Scientist: A tryptophan sits among the helices at this site on our target, a PIR superfamily protein from Flavobacteriaceae.

The target sequence is MEALTHYAHETDEQVLHKKRTQEINIWISHLNYITNECDWLAKIASNIIKDRDLRDLLLEKSEINSSLLNELYSYRNTLDSFHECNDLDCDLYYIDLHDTICKKYIKHLENYRSVKDQVFFKILS

The starting minibinder is PSQEALDLVKAAESVIEYEPLTPLQRRRAKRILEIAKEILANAQNDEDDEDAKALLHIAIGRVLQ

A model of the two together, with the target as the first chain:
């Protein structure tokens, strides 16, 4: 059984873009945390572990993190200024854009975690 | 040691004692805290203080993941 009447001021598309924006804001918050964490790990790799290759790997991940963070801000700005799609090409654009960024985000997290695990292995041995 | 470093030690100790940690998380946080405390005890310059603070931030954040 569904509600037979409701009072809504937003289209389904407006709701979808708000939900995409909410998800992007979570990703942005996480990457901002990683910005700081990666800097701390690079200092540890350089000064405590004294492993130049590990430091350079962390600096590489920091650059990727910064680039992806910029992509997320740009995508969020696109979602904030968007109103409604009038055709399928527009709908597919946002679906593809969100999917592409999501895959980049997940891959970056996987790669960063692998490097972070190397740091912890060396600190703790 | 700087006041910031001392505050971070207390924060890391609190996380280790009161947070529901897996055995692995607890061992890692305790070991990292140990290293940070040794650096602070022997600190001779601002770089030692910064190194200890980096470790302390990692210890606190590690248990939240």

Colleague: That is the target's Trp40. The binder's third helix lies against it, while the second reaches the target's Ile48, Phe120 and Leu124. All the structures and binding effects we discuss are computed, not measured.

Scientist: The binder's Ala54 rests against the target's Trp40 and Ile44. What happens with methionine in place of Ala54?

Colleague: Predicted binding is sharply reduced. No reliable bound arrangement emerges, probably because the space that holds a methyl group cannot take a long side chain.

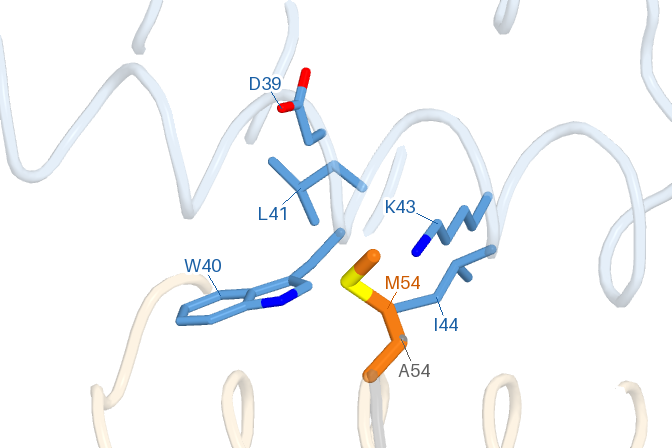
Methionine (orange) in place of Ala54 (gray), overlaid on the earlier pose, with target residues including Trp40 and Ile44 in blue. Here and below, any dashes link polar atoms that lie close in one sampled model; the text goes by what most predictions agree on, which may be fewer bonds.

Scientist: The binder's His57 also lies against Trp40. What about leucine in place of His57?

Colleague: That ranks far worse, and the binder's placement becomes uncertain. Histidine's flat ring may suit the tryptophan in a way that a branched aliphatic group does not.

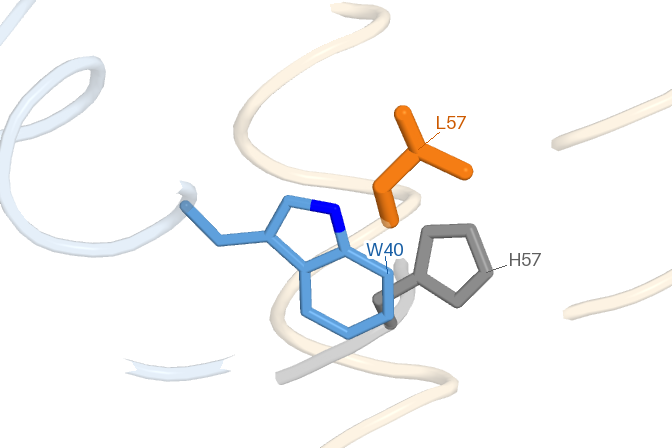
Leucine in place of His57, with the target's Trp40.

Scientist: On the second helix, Arg28 touches the target's Leu124. How does isoleucine in place of Arg28 fare?

Colleague: Predicted binding is improved, making this the best design so far. Ile28 meets both Phe120 and Leu124, a nonpolar patch that plausibly prefers hydrocarbon to a charge. The binder's Arg27 now reaches Leu124, and its Arg31 and Ile32 reach the target's Ile123, although Ala54 loses Ile44 and Gln65 loses a hydrogen bond to the target's Glu37.

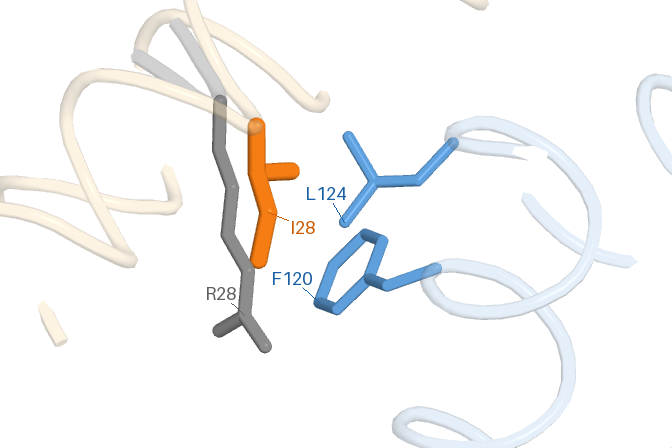
Isoleucine in place of Arg28, with the target's Phe120 and Leu124.

Scientist: Keeping Ile28, what about tyrosine in place of His57, against Trp40?

Colleague: It comes out behind in the prediction. Tyrosine still touches Trp40, but the binder's Ile58 loses the target's Ile44. Perhaps the larger ring nudges the helix out of register.

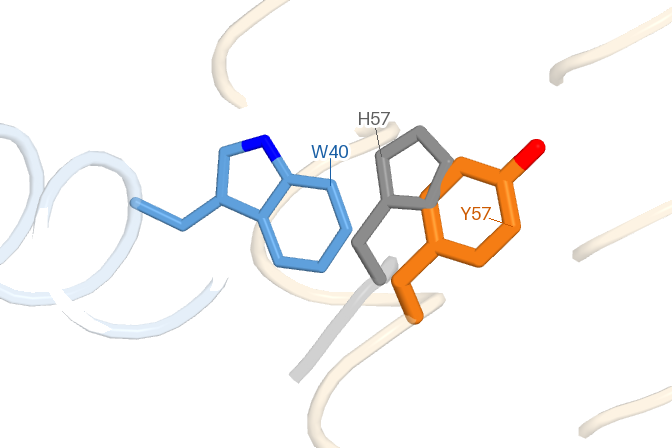
Tyrosine in place of His57, beside the target's Trp40.

Scientist: Arg31 lies against the target's Ile123 and Leu124. And tryptophan in place of Arg31?

Colleague: The calculation strongly disfavors it and finds no convincing complex. A rigid double ring may not fit where a flexible arginine does.

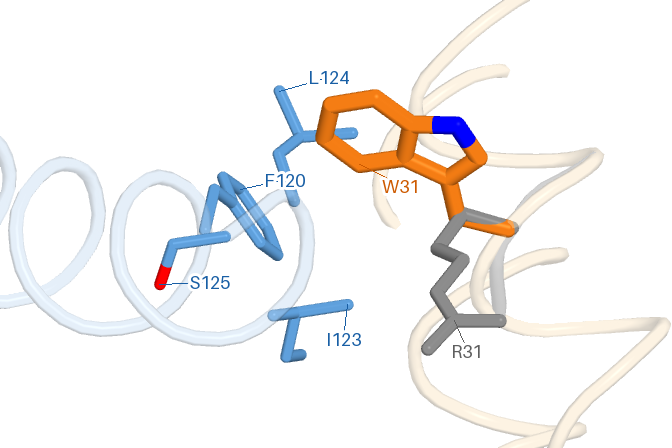
Tryptophan in place of Arg31, overlaid on the earlier pose near the target's Ile123 and Leu124.

Scientist: Ile32 touches the target's Ile123. What does leucine in place of Ile32 do?

Colleague: It ranks far better and is carried forward. Leu32 keeps that contact, the binder's Ile35 joins it on Ile123, and Ile39 eases off the target's Ile48. Moving the side chain's branch point may let the helix seat better, though these small contact changes hardly explain so large a gain.

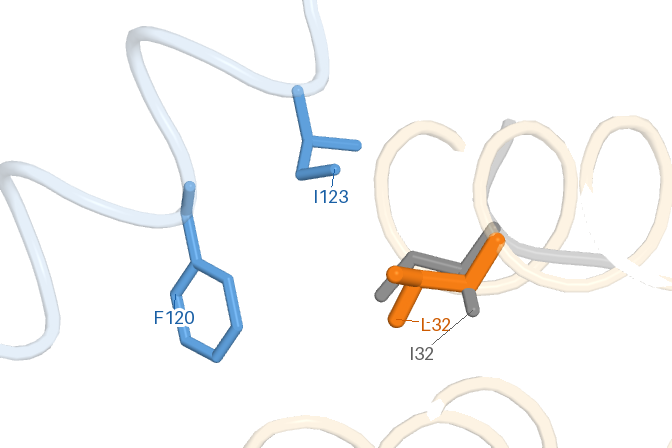
Leucine in place of Ile32, with the target's Phe120 and Ile123.

Scientist: Back at the contact with Trp40, how about isoleucine in place of His57?

Colleague: Predicted binding is greatly reduced. Ile57 touches Trp40, but Ile58 loses Ile44, and the binder's Asp51 trades its hydrogen bond and packing with the target's Asn47 for a salt bridge to Lys43. Together with leucine and tyrosine, this suggests that position 57 needs a small, flat ring.

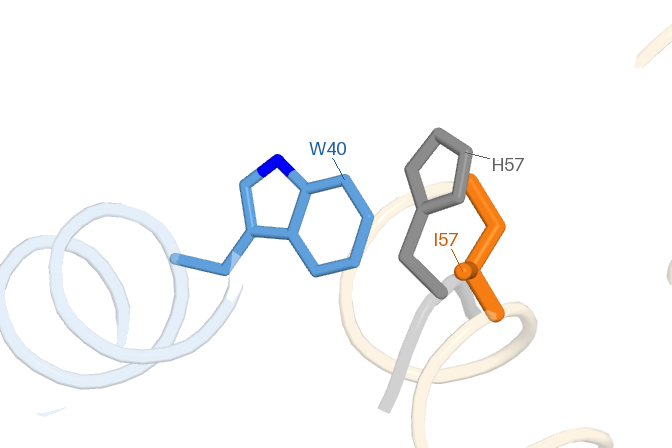
Isoleucine in place of His57, beside the target's Trp40.

Scientist: The binder's Glu47 only grazes the target's Asn47. What follows from threonine in place of Glu47?

Colleague: That variant falls far behind in the prediction. The binder sits differently, and Thr47 has no consistent partner. The contacts do not explain why, though threonine's lower helix propensity might unsettle the third helix.

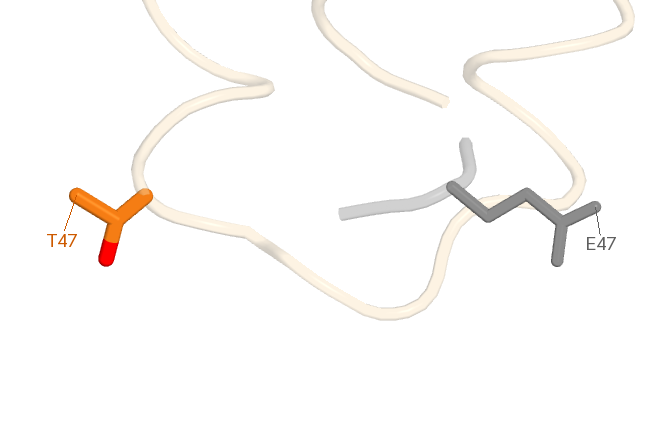
Threonine in place of Glu47, with the earlier binder overlaid on the variant's pose.

Scientist: Leu55 nestles against the target's Ile44 and Ile48. What about isoleucine in place of Leu55?

Colleague: It ranks worse. Both contacts persist, and Ile35 even gains Ile48, so the cost may lie in shape: isoleucine branches closer to the backbone and has less freedom in a helix.

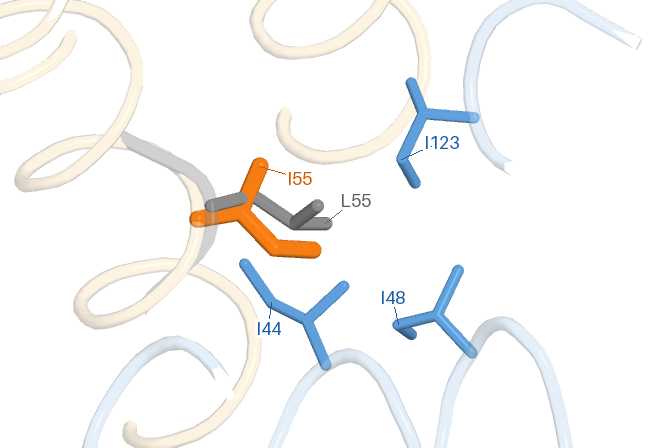
Isoleucine in place of Leu55, with the target's Ile44, Ile48 and Ile123.

Scientist: Arg62 starts out on the target's Phe120 but has no stable contact in the best design so far. And methionine in place of Arg62?

Colleague: The calculation favors it, so it joins Ile28 and Leu32. Met62 lies against Phe120, where a flexible nonpolar chain likely suits the aromatic ring. The binder's Leu64 gains the target's Tyr33, Gln65 recovers its hydrogen bond to Glu37, and Ile35 shifts from Ile123 to Ile48.

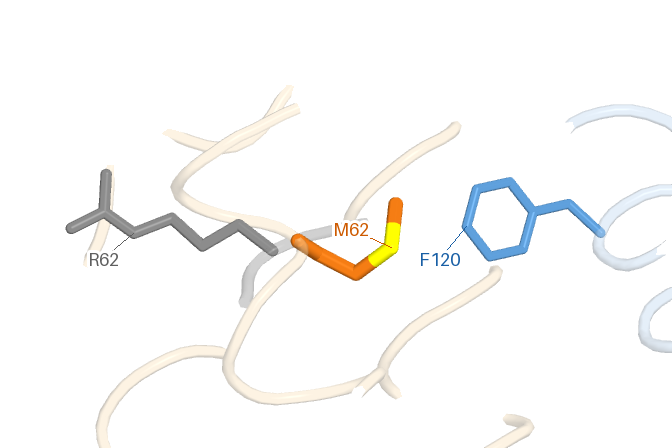
Methionine in place of Arg62, with the target's Phe120.

Scientist: Arg27 leans on the target's Leu124. How does lysine in place of Arg27 compare?

Colleague: Predicted binding is essentially unchanged, so arginine stays. Lysine touches Leu124 too, presumably offering a similar hydrocarbon stem.

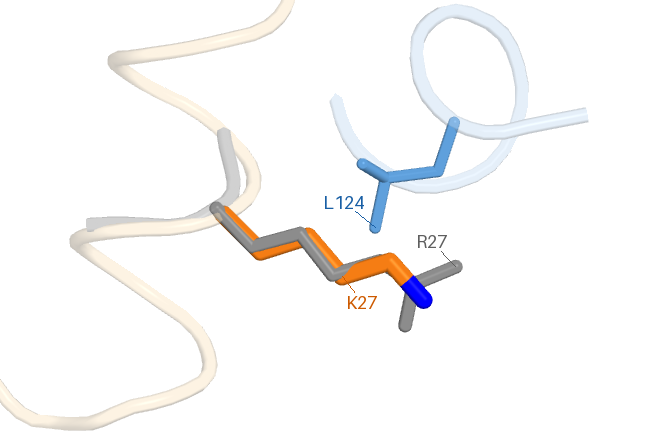
Lysine in place of Arg27, with the target's Leu124.

Scientist: What about alanine in place of Leu64, which contacts the target's Tyr33?

Colleague: The two rank about level, and leucine is retained. Alanine only brushes Tyr33, while Ile58 gains contact with Glu37 and Gln65 with Phe120. Either these compensate or the Tyr33 contact contributes little.

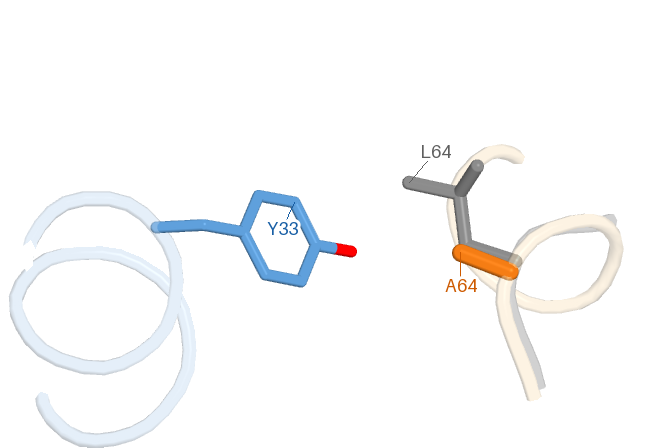
Alanine in place of Leu64, with the target's Tyr33.

Scientist: Ile58 sits among the target's Trp40, Leu41, Ile44 and Phe120. What does methionine in place of Ile58 give?

Colleague: A near tie in the prediction, so isoleucine remains. Methionine keeps those partners and adds Glu37, and Gln65 reaches Phe120. This pocket seems to accept either nonpolar shape, and extra contacts need not mean a better fit.

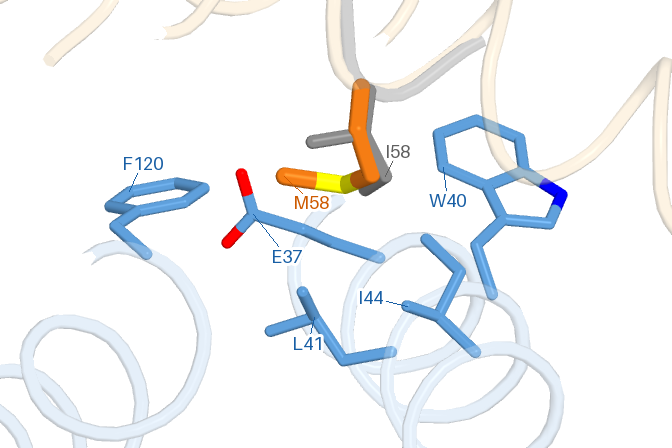
Methionine in place of Ile58, among the target's Glu37, Trp40, Leu41, Ile44 and Phe120.

Scientist: Ile39 now just skims the target's Ile48. And valine in place of Ile39?

Colleague: The calculation has no real preference, and the substitution is left out. Valine also skims Ile48, while Ile35 moves from Ile48 to Ile123. Position 39 looks peripheral.

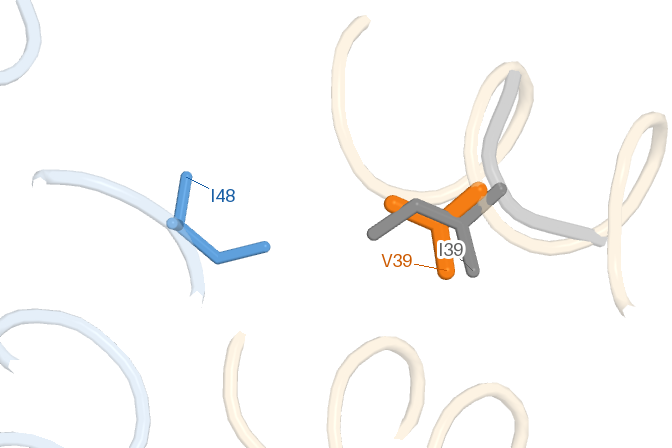
Valine in place of Ile39, with the target's Ile48.

Scientist: The binder's terminal Gln65 hydrogen-bonds to the target's Glu37 and Lys116. What about glutamate in place of Gln65?

Colleague: It ranks about the same, so glutamine stays. Glutamate forms salt bridges with the target's Arg113 and Lys116 but sits near the negative Glu37. Attraction and repulsion may cancel.

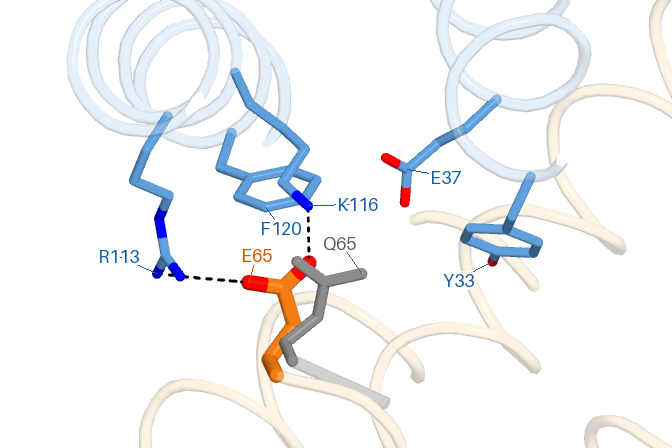
Glutamate in place of Gln65, with target residues including Glu37, Arg113 and Lys116.

Scientist: Leu24 makes only glancing contact with the target's Leu124. How does aspartate in place of Leu24 do?

Colleague: Predicted binding holds steady, and leucine is kept. Asp24 has no lasting target contact, Ile58 gains Glu37, and Ile35 loses Ile48. The position is probably far enough out to tolerate a charge.

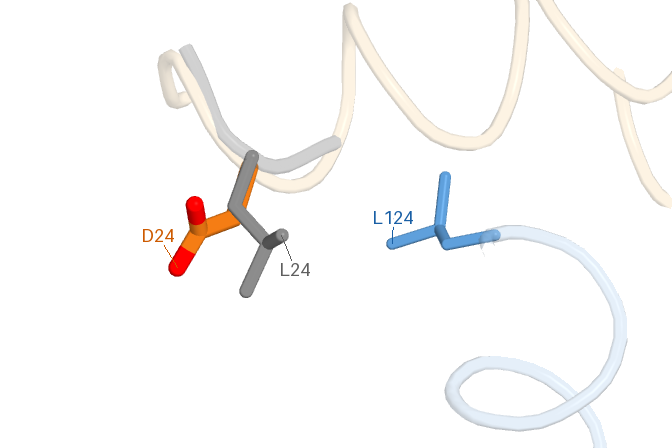
Aspartate in place of Leu24, with the target's Leu124.

Scientist: And tryptophan in place of Ile39, at that faint contact with Ile48?

Colleague: It comes out roughly even and is not adopted. Trp39 settles against Ile48 as Ile35 switches to Ile123, Arg31 hydrogen-bonds to the backbone of Ile123, and Ile58 reaches Glu37. The packing may be redistributed more than improved.

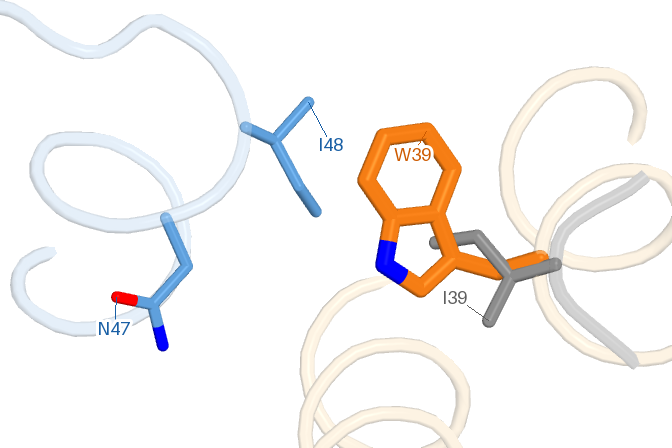
Tryptophan in place of Ile39, with the target's Asn47 and Ile48.

Scientist: What about asparagine in place of Gln65, the partner of the target's Glu37 and Lys116?

Colleague: Predicted binding is about unchanged, and glutamine remains. The shorter amide keeps only the bond to Lys116, suggesting that the one to Glu37 adds little.

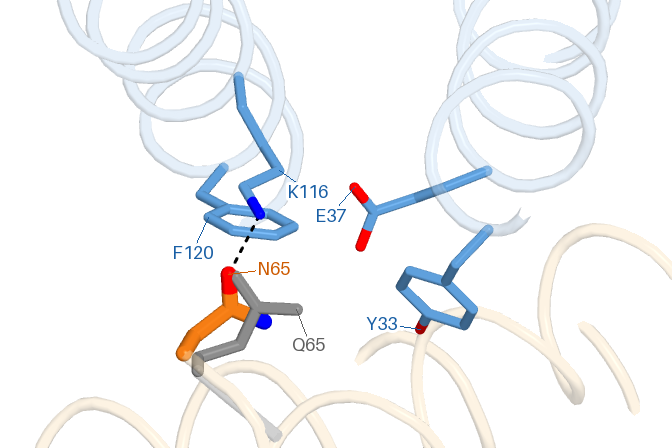
Asparagine in place of Gln65, with target residues including Glu37 and Lys116.

Scientist: Which design is best overall?

Colleague: The one combining Ile28, Leu32 and Met62. It ranks far better than the start, with a confidently predicted interface.

Its sequence is PSQEALDLVKAAESVIEYEPLTPLQRRIAKRLLEIAKEILANAQNDEDDEDAKALLHIAIGMVLQ

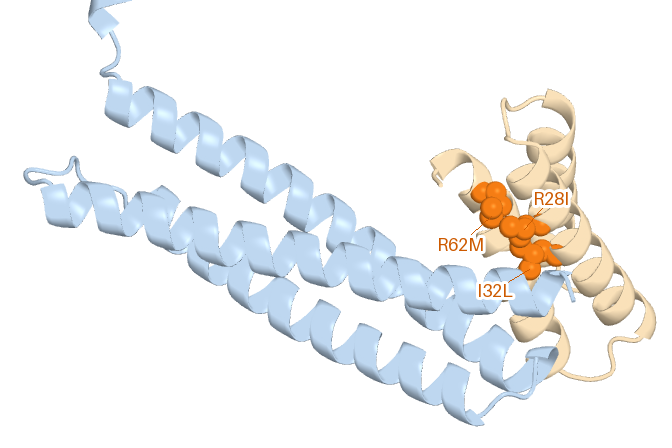
The final complex, with the target pale blue, the binder pale orange and the side chains that differ from the start as orange spheres.

Scientist: So what does this target want from a binder?

Colleague: The predictions favor well-fitted nonpolar side chains over the target's Phe120, Ile123 and Leu124: isoleucine at binder position 28, leucine at 32 and methionine at 62. Around the target's Trp40, Ile44 and Ile48, they favor a small alanine at 54, leucine at 55, histidine at 57 and either isoleucine or methionine at 58. The binder's Asp51 and Gln65 supply flanking hydrogen bonds, and positions 24, 27, 39, 64 and 65 tolerate the substitutions discussed.

The predictions argue against methionine's bulk at 54, tryptophan at 31, threonine at 47, and aliphatic groups or a larger ring at 57. They also disfavor isoleucine relative to leucine at both 32 and 55, so on this surface even side chains of equal size need the appropriate shape.